A nanobody against a 4Fe-4S dicluster protein

A small protein surface that mixes nonpolar side chains, charged groups and exposed backbone poses a problem of compensation: a binder must cover the nonpolar parts while replacing the water it strips from the polar ones. The surface here belongs to a 4Fe-4S dicluster domain-containing protein from a Candidatus Fraserbacteria bacterium, and the binder is a nanobody. All structures and changes in binding described here come from computation, not from laboratory measurement.

Target sequence: MERYPQGDWALVLESHRCKGCELCVESCPRQVLALNERDKVVIVKLEDCIFCGLCELRCPDFAIWLEKPVVLAEVAR

Starting nanobody: QVQLQESGGGLVQAGGSLRLSCAASGQTISEYNMGWFRQAPGKEREFVALIHSIYGPTYYADSVQGRFTISRDNAETTVYLQMNSLKPEDTAVYYCAAWRLDPEYGGVDEAYWGQGTQVTVSS

Structure prediction before any mutation:
């Protein structure tokens, strides 16, 4: 499991679940995602992510999703 | 529980225009992202356009950029897709979707789909 935080959100990958269907790559409105040479989803342009959640919505294998970094928010208390 | 109903599909000549509507009922969807997807025969359902929450920015698939416009009626929970300069490759069943993210933990916590409306573009 790999977490990629940006701003108030994080994009999370669980590569071993990915079956290479490309639904998340094709749906991303900012072209943040691609498949690598093993047909696993990778992040290629995190800075363009708008955190819309389409990749999570479209992934049938739960290989990609969004989180809020709750730990960082909790520390500020 | 949100129910989505698409309308406005039909047969149109290449170069023509069509406006799809997606009416939401059940509960208020003002906090939802709304979008349009399409599925041509023998293909996967593909992203077309989204509008990020109420009054938020709009985003489009490259294949429709500059030709399609998504919009939302603030007085009612209706989303529109204005389709201009239509091409035969735009032929598909068009689906409306509504989804939202959990504001505390993240992730998609609710998602709804319409039944689809057929758009056919003849040459």
């Amino acid at each position: 499991m790999e977490r990629y935080p940006q701003g108030d959100w994080a994009l999370v990958l669980e590569s071993h679940r990915c079956k290479g269907c490309e639904l998340c790559v094709e749906s991303c409105p900012r072209q943040v995602l691609a498949l690598n040479e093993r047909d696993k989803v990778v992040i290629v342009k995190l800075e363009d992510c708008i955190f819309c959640g389409l990749c999570e919505l479209r992934c049938p294998d739960f290989a990609i999703w969004l989180e809020k970094p709750v730990v960082l928010a909790e520390v500020a208390r | 529980q949100v129910q989505l109903q698409e309308s406005g599909g039909g047969l149109v000549q290449a170069g023509g225009s069509l406006r799809l509507s997606c009416a939401a009922s059940g509960q208020t969807i003002s906090e939802y992202n709304m979008g349009w997807f399409r599925q041509a025969p023998g293909k996967e359902r593909e992203f077309v356009a989204l509008i990020h929450s109420i009054y938020g920015p709009t985003y489009y698939a490259d294949s429709v950029q500059g030709r399609f416009t998504i919009s939302r009626d603030n007085a009612e929970t209706t989303v529109y897709l204005q389709m201009n300069s239509l091409k035969p490759e735009d032929t598909a069943v068009y689906y409306c979707a509504a989804w939202r993210l959990d504001p505390e933990y993240g992730g998609v916590d609710e998602a709804y789909w319409g039944q689809g409306t057929q758009v056919t573009v003849s040459s």

Residues are numbered sequentially along each chain, not by an antibody convention. Every substitution is made in the binder, and each design is compared with the parent sequence, the best one so far.

At the outset, the binder's framework residues Phe37 and Phe47 lie against target Leu54 and its neighbours, while CDR2 covers target Pro29, Ile50 and Cys52. CDR3 reaches from the helix bearing target Glu56 and Leu57 to the backbone of target Leu66 and Lys68.

In the calculation, Trp99Leu in CDR3 appears to compromise binding. The tryptophan donates a hydrogen bond to the backbone of target Cys52 and rests on target Leu54 and Leu57, whereas the leucine design finds no reliable pose. Leucine is nonpolar but has neither the broad ring nor its NH, so hydrophobicity alone seems insufficient here. Trp99 stays.

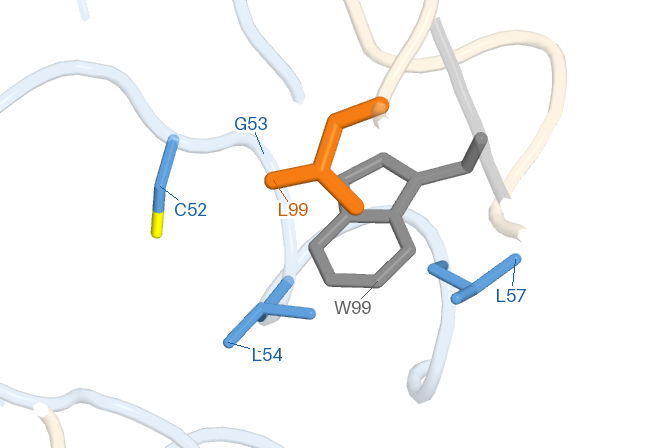
Trp99Leu beside target Cys52, Gly53, Leu54 and Leu57, with the old side chain in gray, the new one in orange and target residues in blue. These views use one predicted model apiece and draw its polar contacts as dashes; the text follows the consensus of the predictions, so the two can differ.

Predicted affinity for Gly107Trp, also in CDR3, is improved. Both residues make the same backbone-to-backbone hydrogen bond with target Leu66, so the contacts do not explain the gain. One possibility is that a residue less flexible than glycine steadies the loop against the target's strand. Trp107 joins the parent sequence.

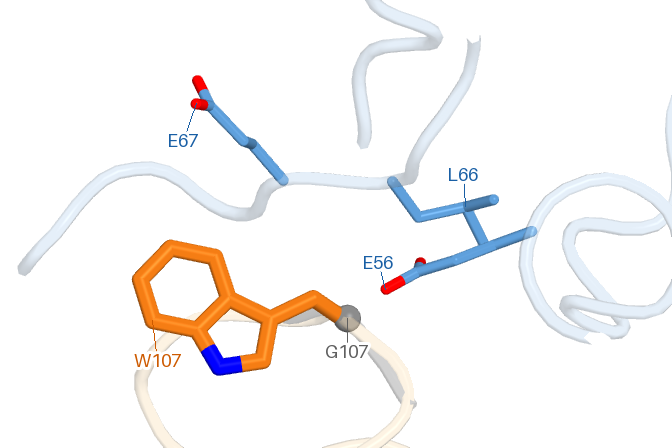
Gly107Trp with target Glu56, Leu66 and Glu67.

With Val108Glu in place, the binder is predicted to underperform the parent sequence by a wide margin. This CDR3 valine sits against target Gly53 and Glu56, and its backbone hydrogen-bonds to Glu56. The glutamate design cannot be placed with confidence, plausibly because it trades nonpolar packing for a negative charge beside another carboxylate. The valine is retained.

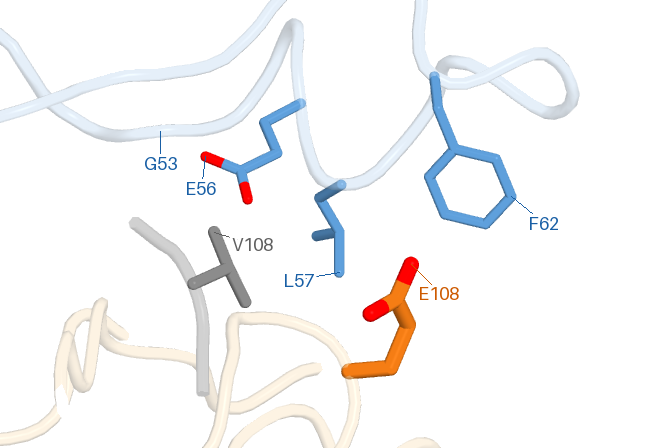
Val108Glu laid onto the earlier design's pose, near target Gly53, Glu56, Leu57 and Phe62.

It would seem that His52Asn in CDR2 leaves predicted affinity about where it was. The histidine hydrogen-bonds to the backbone of target Ile50 and lies against target Cys52, while the shorter asparagine only grazes those residues. Since so little changes, the histidine's contacts probably bring little net benefit. The parent sequence keeps His52.

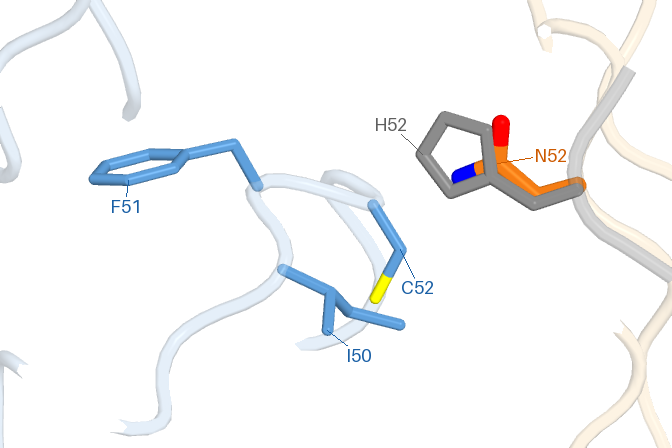
His52Asn with target Ile50, Phe51 and Cys52.

By the calculation, Asn33Leu and Val108Tyr together appear to compromise binding severely. No dependable pose emerges. In CDR1, leucine cannot reproduce the hydrogen bond from Asn33 to the backbone of target Cys52, and tyrosine may be too bulky for the space valine fills beside target Gly53 and Glu56. Either could be responsible, and neither is kept.

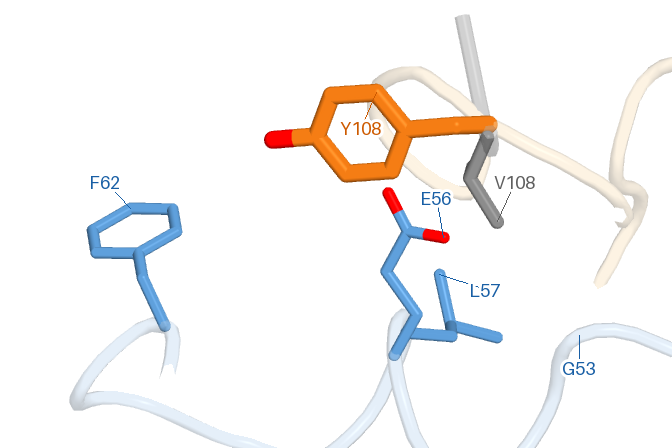
Val108Tyr laid onto the earlier design's pose, near target Gly53, Glu56, Leu57 and Phe62.

For the pair Ser53Trp and Glu104Tyr, computed affinity is improved. Position 53, in the binder's CDR2, has no consistent target contact before or after. In CDR3, Glu104 only brushes target Lys68, and Tyr104 brushes both Lys68 and Val71; elsewhere, the binder's Trp113 loses its contact with target Leu57. These small shifts do not account for the gain, which cannot be assigned to either substitution. Both are carried forward.

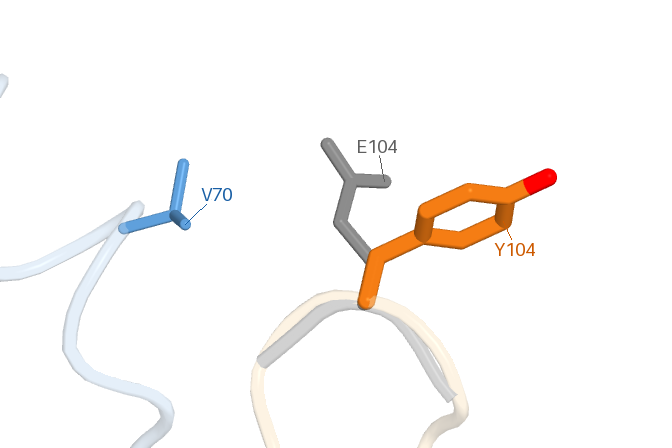
Glu104Tyr with target Val70.

With Leu50Asp in CDR2, the binder is expected to fall far short of the parent sequence. The leucine fits against target Pro29 and Cys52, and the aspartate design has no trustworthy pose. A carboxylate on this nonpolar patch would give up its water without finding a countercharge, a likely cause of the loss. Leu50 remains.

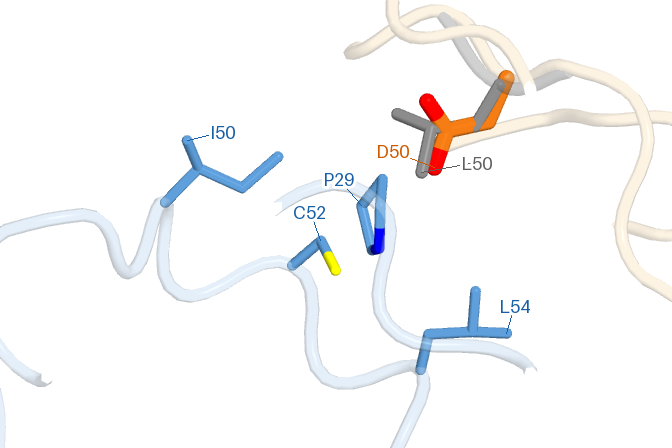
Leu50Asp laid onto the earlier design's pose, near target Pro29, Ile50, Cys52 and Leu54.

Tyr59Ile, also in CDR2, would seem to leave modelled affinity much lower. The tyrosine spans target Pro29, Arg30 and Ile50, whereas isoleucine keeps Pro29 and Ile50 but misses Arg30. Packing shifts elsewhere too: the binder's Leu50 moves from target Pro29 to Leu54, its Leu101 and Val108 lose target Cys52 and Gly53 respectively, and its Trp113 regains target Leu57. The long, flat ring probably helps seat the whole binder, and it is retained.

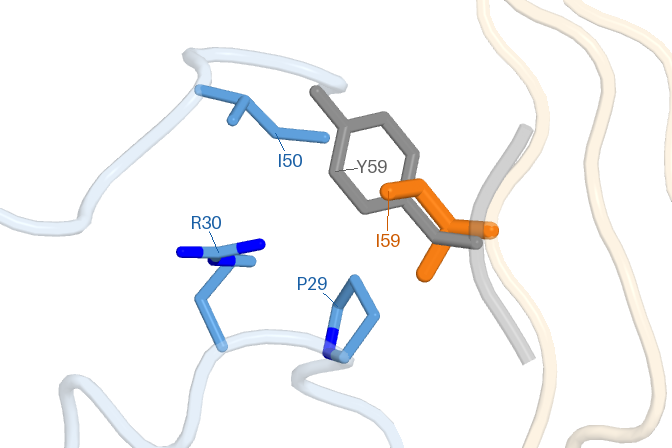
Tyr59Ile with target Pro29, Arg30 and Ile50.

In the model, the CDR3 pair Trp99Tyr and Tyr105Thr appears to weaken binding greatly. The complex is no longer confidently placed. Tyrosine at 99 is aromatic, but its donor points differently from the tryptophan NH that serves target Cys52. Threonine at 105 could in principle keep the backbone hydrogen bond to target Lys68, but has no ring to lay on target Val71. The two effects cannot be separated, and both substitutions are dropped.

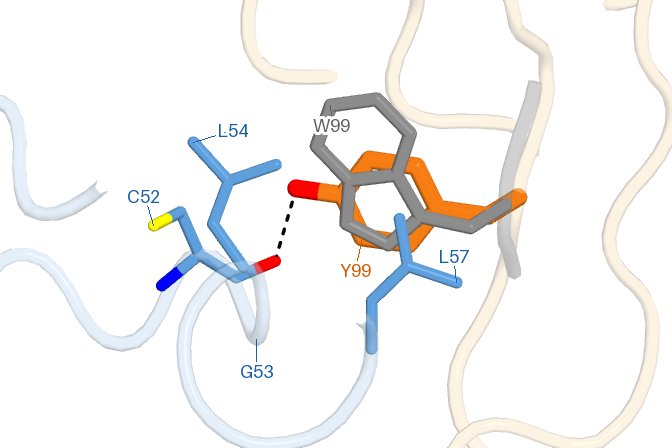
Trp99Tyr with target Cys52, Gly53, Leu54 and Leu57.

Predicted affinity for Pro103Tyr in CDR3 is compromised. The backbone at this position hydrogen-bonds to target Lys68 with either residue, so the contacts leave the loss unexplained. Proline may help hold the loop in shape, a restraint that tyrosine would release. Pro103 stays.

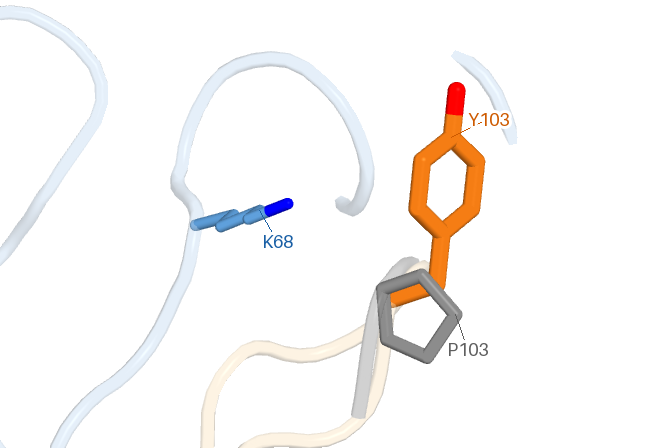
Pro103Tyr with target Lys68.

With Trp107Asn in place, the modelled binder appears to underperform the parent sequence badly. The backbone hydrogen bond to target Leu66 disappears, and asparagine makes only glancing contact with target Glu56 and Leu66. Glycine supports that bond, so a large side chain is not required for it. Asparagine may instead favor a different local conformation, which would make a backbone contact sensitive to the side chain. Trp107 is kept.

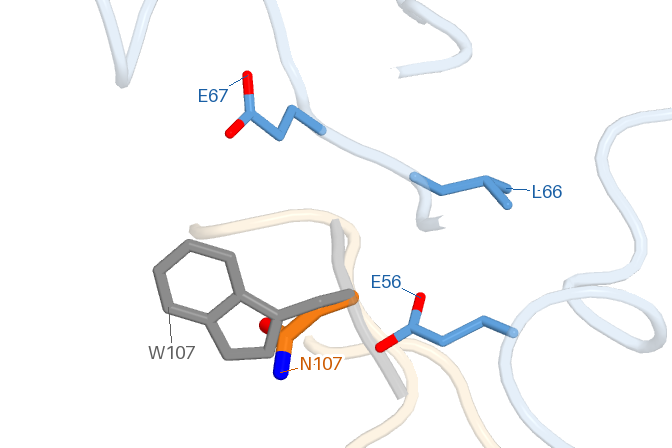
Trp107Asn with target Glu56, Leu66 and Glu67.

It would seem that His52Tyr leaves computed affinity far lower. Yet tyrosine keeps the histidine's packing on target Ile50 and Cys52 and extends its hydrogen bonding from the backbone of Ile50 to that of Phe51 and Cys52, while the binder's Leu50 gains target Leu54. The contacts alone would suggest a gain. The larger ring may crowd this target loop, or its hydroxyl may cost more to bury than the bonds repay. The histidine remains.

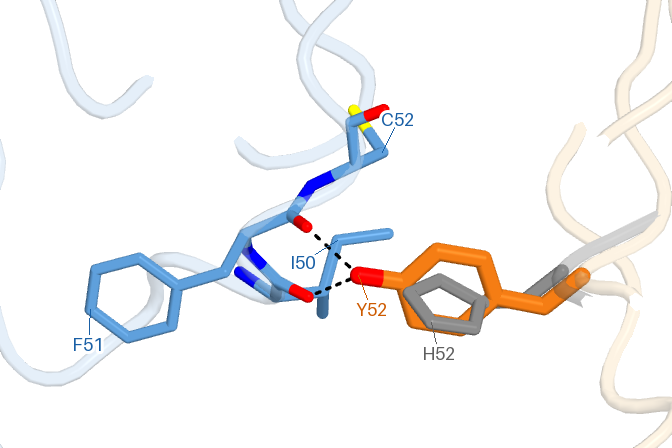
His52Tyr with target Ile50, Phe51 and Cys52.

In the calculation, Val108Ile appears to boost binding. Isoleucine preserves the backbone hydrogen bond to target Glu56 and packs on Glu56 and Leu57, where the parent's valine meets Gly53 and Glu56. The binder's Trp113 also returns to target Leu57, although its Leu50 loses target Pro29 and its Leu101 loses target Cys52. One extra carbon probably fits the helix surface better, without the charge of glutamate or the bulk of tyrosine. Ile108 enters the parent sequence.

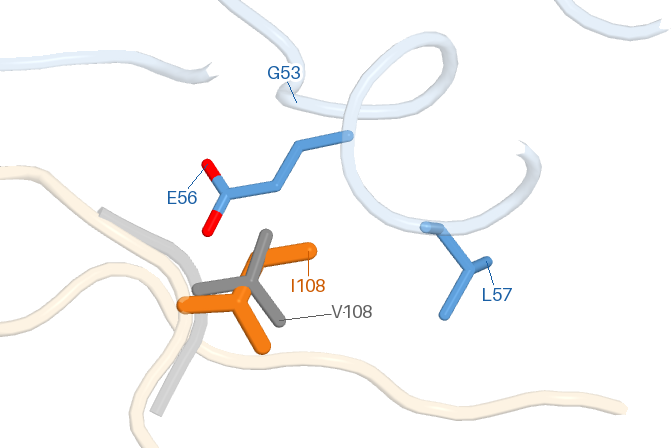
Val108Ile with target Gly53, Glu56 and Leu57.

Modelled affinity for His52Met is improved. Methionine gives up the hydrogen bond to the backbone of target Ile50 but still lies against target Ile50 and Cys52. Taken with the asparagine and tyrosine designs, this suggests that a pliable nonpolar fit matters more here than hydrogen bonding. Met52 is carried forward.

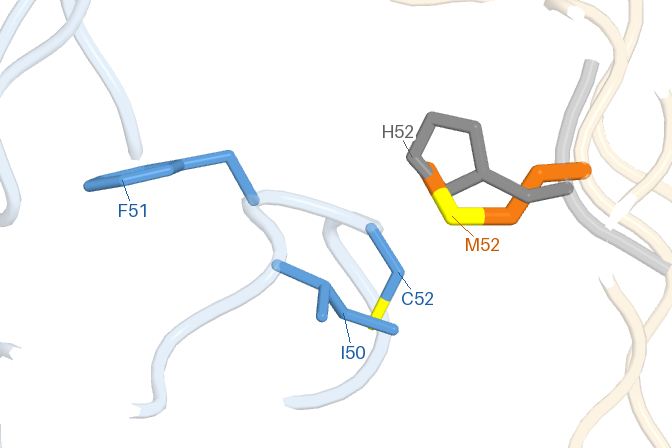
His52Met with target Ile50, Phe51 and Cys52.

With Met52Phe, the binder is predicted to underperform the parent sequence. Phenylalanine touches the same target residues, Ile50 and Cys52, but the binder's Asn33 loses its hydrogen bond to the backbone of Cys52. The binder's Arg45 also comes close to the like charge of target Arg58, while its Leu50 and Trp113 gain packing on target Leu54 and Arg58 respectively. As with tyrosine, a rigid six-membered ring may push the partners out of their preferred fit. Methionine is retained.

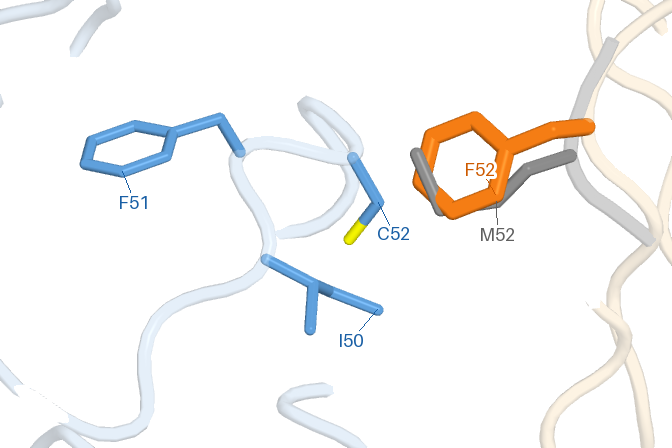
Met52Phe with target Ile50, Phe51 and Cys52.

Together, Asn33Trp and Leu50Phe would seem to leave predicted affinity much lower. In the parent sequence both positions meet target Cys52, the asparagine through a hydrogen bond and the leucine through packing, and the new design has no well-defined pose. Two larger rings probably overfill that space, though their separate effects are unknown. Neither is adopted.

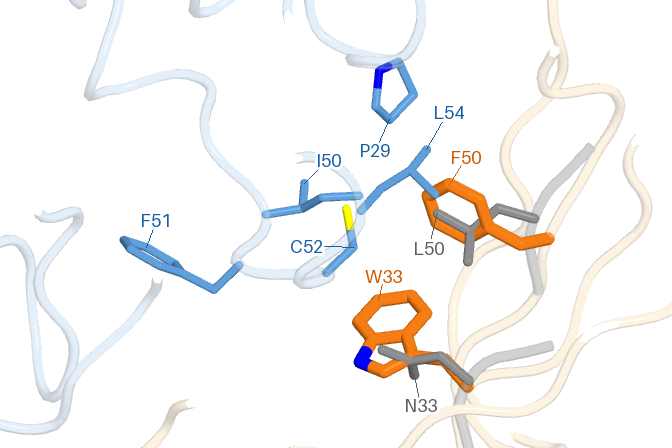
Leu50Phe and Asn33Trp with target Pro29, Ile50, Phe51, Cys52 and Leu54.

The best design overall carries His52Met, Ser53Trp, Glu104Tyr, Gly107Trp and Val108Ile, and is predicted to bind far better than the starting nanobody. In its confidently modelled interface, Trp107 also rests on target Glu67, and Tyr104 packs on target Val70 and hydrogen-bonds to target Glu74.

Its sequence is: QVQLQESGGGLVQAGGSLRLSCAASGQTISEYNMGWFRQAPGKEREFVALIMWIYGPTYYADSVQGRFTISRDNAETTVYLQMNSLKPEDTAVYYCAAWRLDPYYGWIDEAYWGQGTQVTVSS

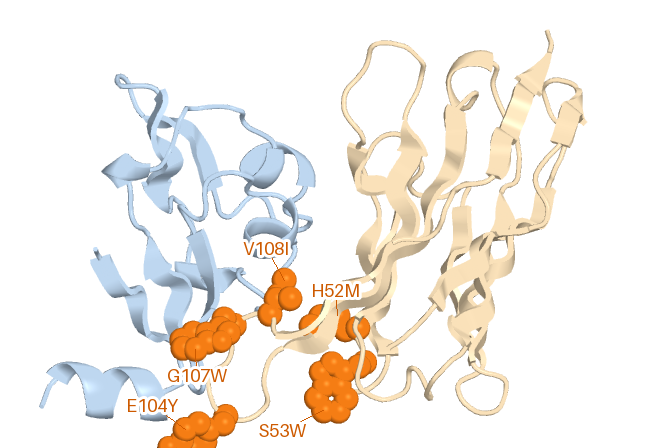
The whole final complex, with the target in pale blue, the binder in pale orange and the side chains that differ from the start as orange spheres.

The predictions favor a binder that surrounds target Cys52 with closely sized side chains. Trp99 bonds to its backbone while covering target Leu54 and Leu57, Leu50 supplies nonpolar packing, and position 52 does best with flexible methionine. The small donor Asn33 is kept, though it is never varied alone. Tyr59 provides a ring across target Pro29, Arg30 and Ile50, and the untested framework residues Phe37 and Phe47 complete the cover of target Leu54.

In CDR3, the models favor backbone pairing from positions 105 and 107 to target Lys68 and Leu66, with proline at 103, tryptophan at 107 and a branched aliphatic residue, preferably isoleucine, at 108. Trp53 and Tyr104 are supported only as a pair. The predictions disfavor acidic side chains at 50 and 108, six-membered rings at 52, asparagine at 107, and smaller replacements for Trp99 or Tyr59.